# A minibinder for the sulfur carrier subunit of molybdopterin synthase

The surface covered by this binder is a patch of β-sheet and neighbouring loops, largely hydrophobic at its centre and charged along one rim, that runs out into the target's C-terminal tail. The target is the molybdopterin synthase sulfur carrier subunit from Actinomycetes, and the binder is an 80-residue miniprotein. All structures and binding outcomes here are predictions, with no affinity measurements behind them.

Target sequence: MSSATSGPTSLDEGEQHATTVLVRYFASARAASGVDSELVRLPPGASVGEAVDQLRAMHPGELARILDAASFLLDGMAVRDVTRQLPDGAELDVLPPFAGG

Starting binder: DKEVVNIFLAELEIVIDQVKSKKEKDVVKKLRERVIIDPDGDWSKILKKVSKDLSPDVLEVLRYLFDRFERRLKEAALNQ

Predicted structure:
């Protein structure tokens, strides 16, 4: 049962080669995720909301709660509509509430 | 490029909204006004001057956002 679908033709997994998003975490989101950033693979045509749902699933608990209060930047643009589609190679910045001093 | 600047001003508004400290909000608001006046400022130097008035977390976000802004502004200016 060797998979013949690997390699550069993965687009038709079909044809839904993953949309890869670089997620960058700041402040409490970085602490809760345990990483500064990560590559996340999503189905083609995935929305910001679907990306955030996947982040909640990958990081249940504290990060999932923080994501409810977070704001997001998509390639440096504020996200007001989470149905907005993610381009492949997008950068998604996670900006939680910042505790001040 | 005016579009690059306007997008960045909206990014800074997000940071202002997420910062809870009134003191830090005021610092970021002041930075935002400087961007309006002079988008080609030396932001590394300006951020260094205000760094003691900002928590490490806020300063880190601002460094990231200003660095990206400078790159995008330079790319727009090169228009290659």
């Amino acid at each position: 049962m060797s998979s013949a679908t690997s390699g550069p033709t993965s687009l038709d997994e079909g044809e839904q080669h993953a949309t890869t998003v670089l997620v960058r975490y700041f402040a409490s989101a970085r602490a809760a995720s345990g990483v500064d950033s990560e590559l996340v693979r999503l189905p083609p045509g995935a929305s910001v909301g679907e990306a955030v749902d996947q982040l909640r699933a990958m990081h249940p608990g504290e990060l999932a709660r923080i994501l409810d209060a977070a704001s997001f930047l998509l390639d440096g643009m504020a996200v007001r509509d989470v149905t907005r589609q993610l381009p492949d190679g997008a950068e998604l910045d996670v900006l939680p509430p910042f505790a001040g001093g | 490029d005016k579009e690059v600047v306007n997008i960045f001003l909206a990014e800074l508004e997000i940071v202002i909204d997420q910062v809870k400290s009134k003191k830090e909000k005021d610092v970021v608001k002041k930075l935002r006004e400087r961007v309006i006046i002079d988008p080609d400022g030396d932001w590394s130097k300006i951020l260094k001057k205000v760094s003691k008035d900002l928590s490490p977390d806020v300063l880190e976000v601002l460094r990231y956002l200003f660095d990206r802004f400078e790159r995008r502004l330079k790319e727009a200016a090169l228009n290659q």

Two binder helices supplied most of the starting interface. Helix 1 ran from target residues L73, G76, M77 and A78 to the tail around F98. Helix 4 covered the target's F26 and L95 and met its charged residues R24, R30 and D93. Each mutant was made from the best design so far, the current lead, and compared with it. A mutation was carried forward only when it produced a new lead.

1. V61S changed a helix 4 valine that lay against target residues F26, L95 and F98. The mutation was predicted to destabilize the complex severely, and the binder could no longer be placed reliably on the target. Serine is smaller and polar, so it probably left a gap in this hydrophobic cluster while burying a hydroxyl without a partner.

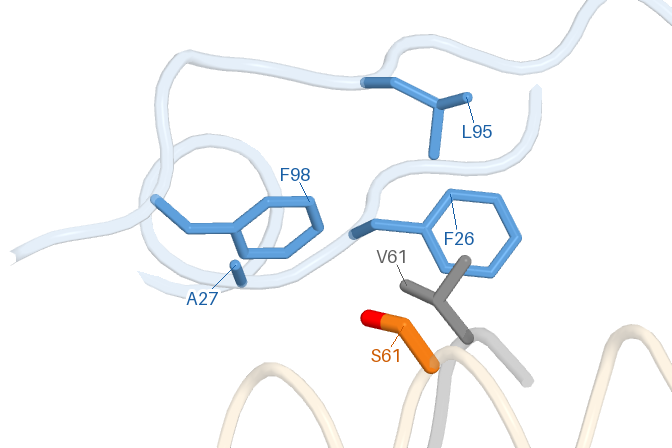
Binder mutation V61S, with the old side chain in gray, the new one in orange, and target residues F26, A27, L95 and F98 in blue. Here and below, any dashes link polar atoms that lie close in one sampled model; only those that persist from model to model count as bonds in the text.

2. Y64H replaced a helix 4 tyrosine that touched the target's R24, F26 and D93 and was hydrogen-bonded to D93. Predicted affinity was lower. Histidine retained R24 and F26 but lost D93 altogether, and the contacts of binder Q18 also shifted. The shorter side chain apparently could not span the distance to the carboxylate that the tyrosine hydroxyl had reached.

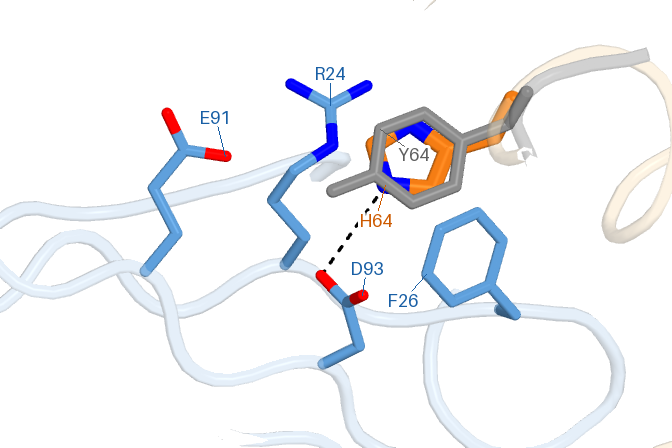
Binder mutation Y64H beside target residues R24, F26, E91 and D93.

3. Q18Y altered a helix 1 glutamine that hydrogen-bonded to the target backbone at A69 and L95 and rested against S71, P96, P97 and F98. Its own backbone also bonded to that of target F98. The mutant came out far behind in the prediction. No dependable binding arrangement emerged, which suggests that a rigid aromatic ring was too bulky for the space beside the tail.

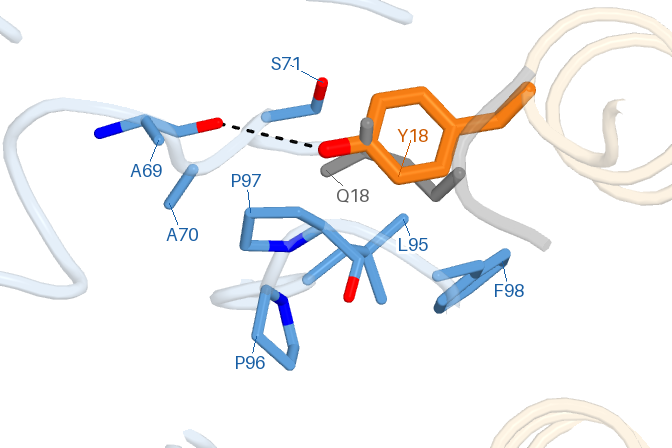
Binder mutation Q18Y with target residues A69 to S71 and L95 to F98.

4. E11R reversed the charge of a helix 1 glutamate lying against target L73 and G76. Predicted affinity was much lower. Arginine kept both contacts, but binder R68 lost its salt bridge to target D93 and sat near the like-charged target R24, while binder R72 lost its hydrogen bond to the target's D75 backbone. A long, positive side chain at position 11 may have unsettled this already arginine-rich edge.

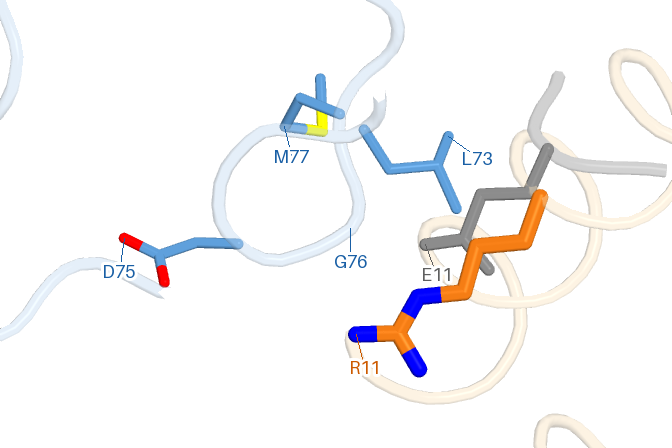
Binder mutation E11R near target residues L73, D75, G76 and M77.

5. E11N put a shorter, neutral amide in place of the same glutamate next to target L73 and G76. It was predicted to stabilize the complex, and the mutant became the current lead. Asparagine stayed against L73 and formed hydrogen bonds to the target backbone at G76 and A78. An amide can both donate and accept such bonds, which probably suited this loop better than either charged residue did. Among other adjustments, binder R68 gave up its salt bridge to target D93 and bonded to the D75 backbone, and binder K20 lost a backbone bond to target F98.

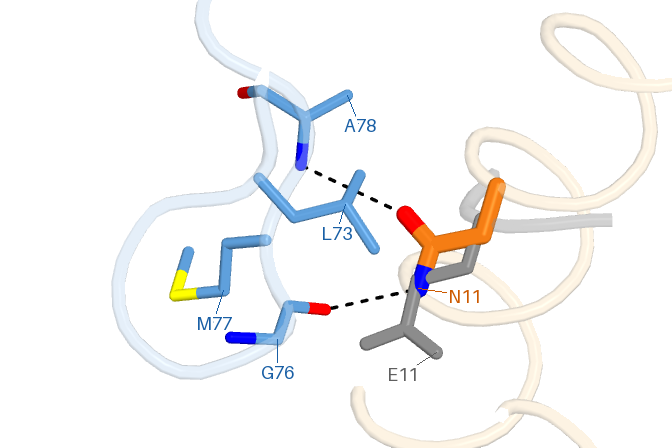
Binder mutation E11N with target residues L73, G76, M77 and A78.

6. Q18L was made with N11 in place. In that lead, the binder's glutamine hydrogen-bonded to target S71 and the L95 backbone and touched P97 and F98. The mutant came out ahead in the prediction, making E11N/Q18L the current lead. Leucine lay along target L95, P96, P97 and F98 and preserved the main-chain hydrogen bond to F98. Its fit against this nonpolar stretch seems to have outweighed the lost side-chain bonds, perhaps because an amide is costly to remove from water.

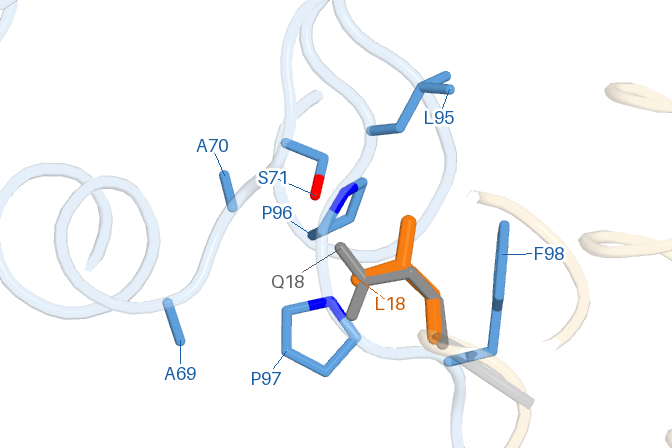
Binder mutation Q18L among target residues A69 to S71 and L95 to F98.

7. L18I exchanged that leucine, in contact with the target from L95 to F98, for its isomer. Predicted affinity fell sharply. Isoleucine kept the contact and backbone bond with F98 but no longer met L95, P96 or P97. The likely cause was shape: branching at the β-carbon puts bulk near the helix and leaves less at the tip, where leucine had met the tail.

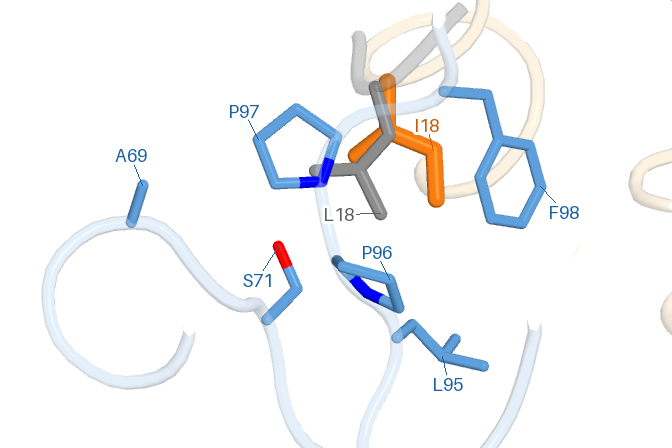
Binder mutation L18I with target residues A69, S71 and L95 to F98.

8. V58I added one carbon to a helix 4 valine that touched target F98. The mutant came out level with the current lead in the prediction and was not kept. Isoleucine touched the same ring, and binder L18 gained a contact with target S71. There appeared to be room for the extra carbon but little more surface for it to cover.

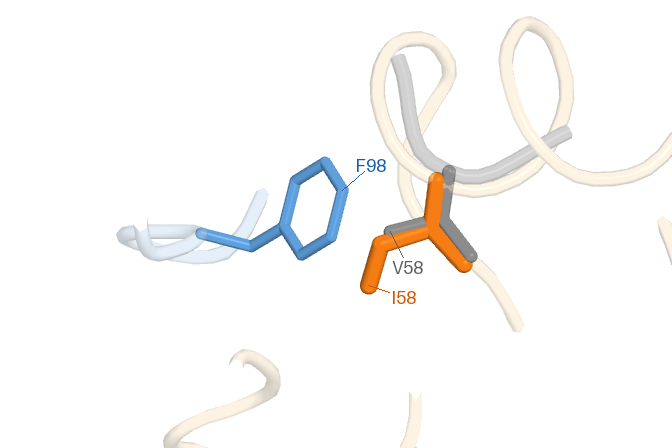
Binder mutation V58I next to target residue F98.

9. D17G removed the side chain of a helix 1 aspartate that had no persistent contact with the target. Predicted affinity was essentially unchanged, and the lead stood. Glycine made no lasting contact either, although the neighbouring L18 picked up target S71. Glycine often weakens helices, but no net cost showed here.

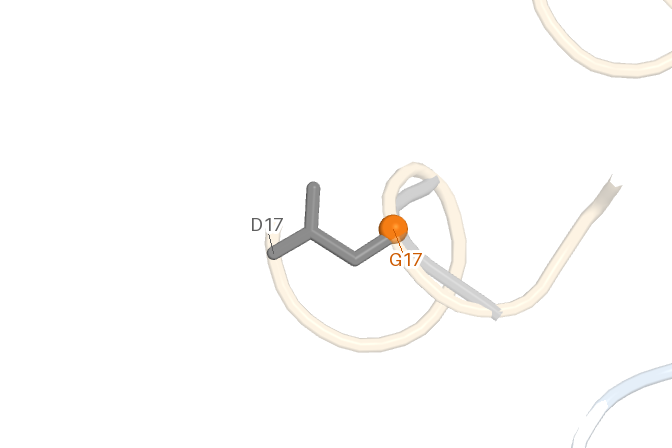
Binder mutation D17G, with no target residue near enough to be drawn.

10. G41A added a methyl group in a binder loop, at a position that did not engage the target. It was predicted neither to stabilize nor to destabilize the complex appreciably. Alanine likewise stayed clear of the interface, which probably explains why the change mattered so little.

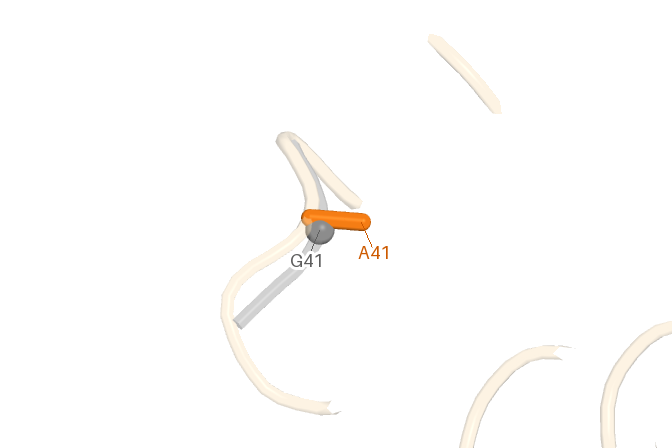
Binder mutation G41A, too distant from the target for any of its residues to appear.

11. I14Y placed an aromatic ring on helix 1, where isoleucine had rested on target A78. A large destabilization of the complex was predicted. Yet tyrosine touched more of the target, adding S71, L73 and a hydrogen bond to the V79 backbone. These contacts do not explain the loss, although accommodating so large a ring may have strained the fit.

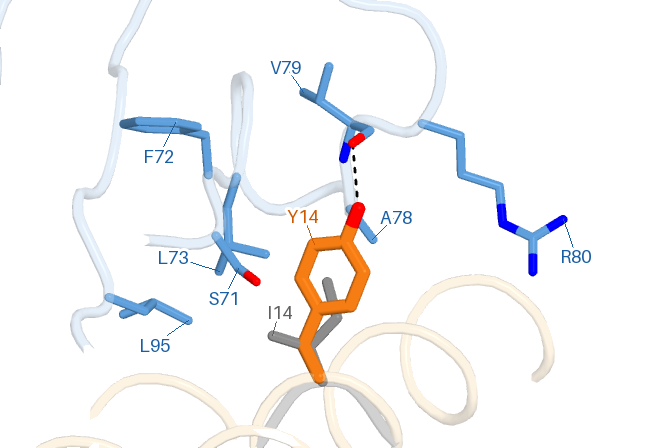
Binder mutation I14Y with target residues S71 to L73, A78 to R80, and L95.

12. L18K introduced a charge where the binder's leucine lay along target L95 to F98. Predicted affinity was about the same, so leucine remained in the lead. Lysine kept P96, P97 and F98, lost L95, reached target A70 and S71, and hydrogen-bonded to S71 and the A69 backbone. Its methylene chain probably stood in for leucine while its amino group found polar partners. Taken together, the variants at position 18 suggest a preference for an extended aliphatic segment without a β-branch or ring.

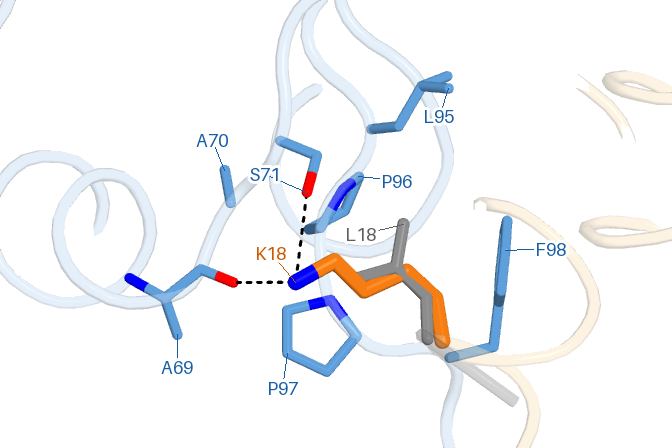
Binder mutation L18K beside target residues A69 to S71 and L95 to F98.

13. R68Y replaced a helix 4 arginine that, in the current lead, formed a salt bridge with target E91 and a hydrogen bond to the D75 backbone. The mutant came out behind in the prediction. Tyrosine kept the D75 bond and touched target G76, but the salt bridge disappeared, as did the bond from binder R72 to D75. The missing charge pair was the most plausible cause.

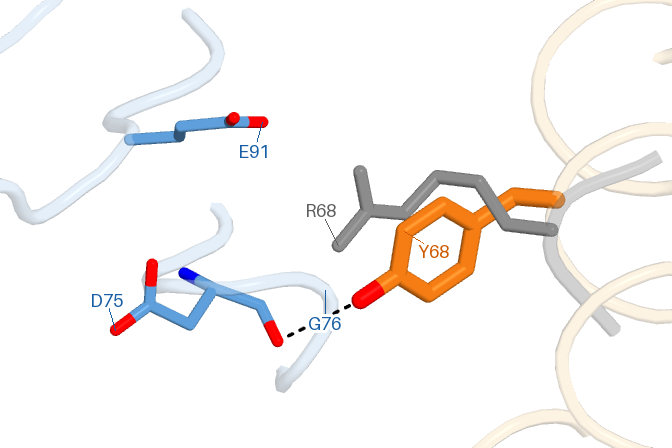
Binder mutation R68Y with target residues D75, G76 and E91.

14. D57F substituted phenylalanine for a helix 4 aspartate in contact with target A27 and F98. Predicted affinity was far lower. The ring touched the same residues, so the contacts offer no direct explanation. The aspartate had paired with target R30 in the starting design, and a small acidic group may still have been favored near that charge.

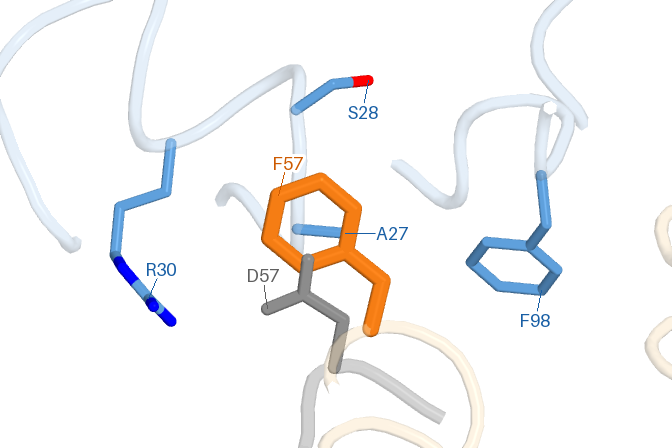
Binder mutation D57F near target residues A27, S28, R30 and F98.

15. R72E reversed the charge of a helix 4 arginine that hydrogen-bonded to the target backbone at D75. The prediction put the mutant on a par with the current lead, which was retained. Glutamate made no sustained contact, while binder R68 gained one with target G76. The lost bond was probably peripheral and readily replaced by water.

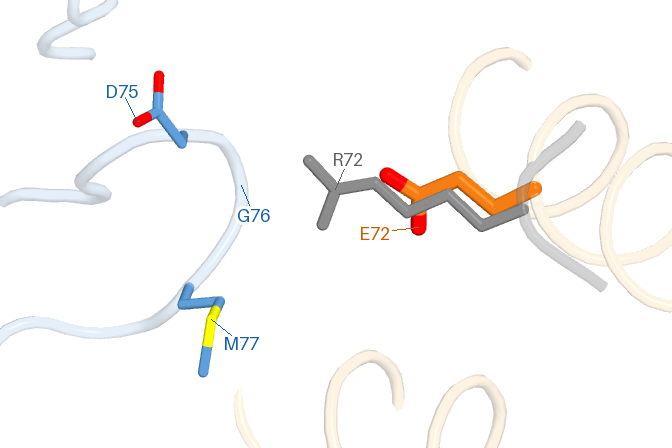
Binder mutation R72E with target residues D75, G76 and M77.

16. D57H changed the binder aspartate beside target A27 and F98 to histidine. This was predicted to destabilize the complex, though less than phenylalanine had. Both contacts again survived. Each replacement removed a negative charge and added a ring, so charge and size cannot be separated as causes, but the smaller, more polar histidine may have been easier to accommodate.

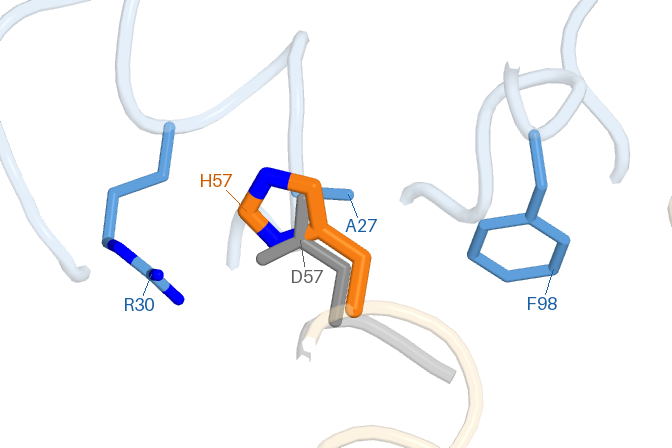
Binder mutation D57H beside target residues A27, R30 and F98.

17. R68K put lysine in place of the binder arginine that linked target E91 and the D75 backbone. Predicted affinity hardly moved, and the lead kept its arginine. Lysine held the E91 salt bridge without the backbone bond. Tyrosine had done the opposite and fallen behind, so the positive charge appears to have been the more valuable feature.

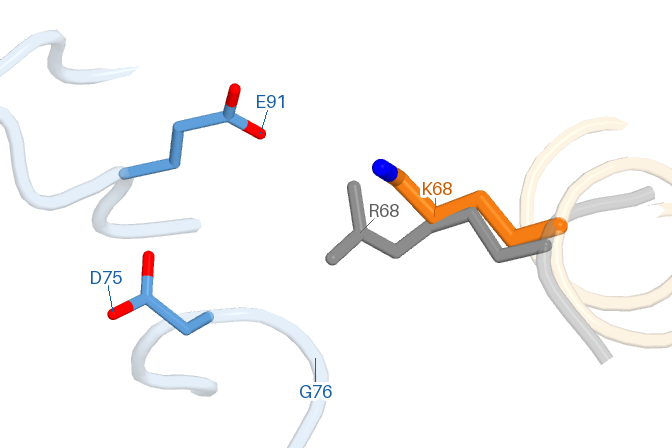
Binder mutation R68K with target residues D75, G76 and E91.

The best design overall was E11N/Q18L. It came out far ahead of the starting binder in the prediction, and its interface was modelled with confidence.

Final binder: DKEVVNIFLANLEIVIDLVKSKKEKDVVKKLRERVIIDPDGDWSKILKKVSKDLSPDVLEVLRYLFDRFERRLKEAALNQ

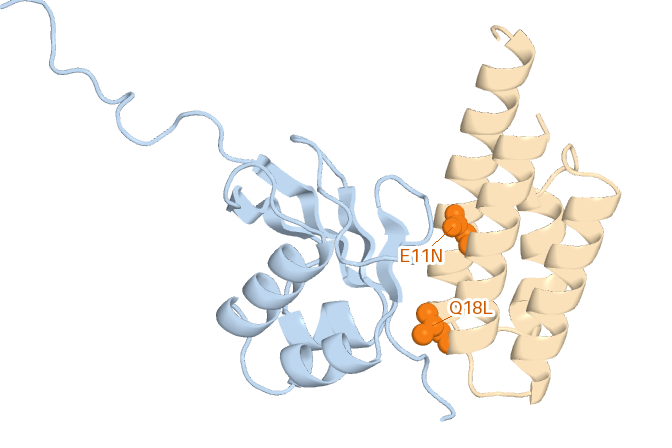
The whole final complex, with the target in pale blue, the binder in pale orange, and the side chains changed by E11N/Q18L as orange spheres.

Against this target, the predictions favor a binder that covers the hydrophobic centre and tail with closely fitting aliphatic groups. Binder position 61 calls for a nonpolar residue such as valine against target F26, L95 and F98, supported by valine or isoleucine at position 58. Position 18 is best served by leucine or lysine, which can lie along the target's P96 to F98 while the main chain bonds to F98.

Around that core, the predictions favor specific polar partners: binder N11 for the target backbone at G76 and A78, binder Y64 for target D93, and arginine or lysine at binder position 68 for target E91. They also favor keeping the binder's I14 and D57, whereas positions 17, 41 and 72 each tolerated the one change tried. The binder substitutions predicted to weaken binding, and so best avoided, are aromatic rings at 14, 18, 57 and 68, β-branched isoleucine at 18, arginine at 11, serine at 61 and histidine at 64.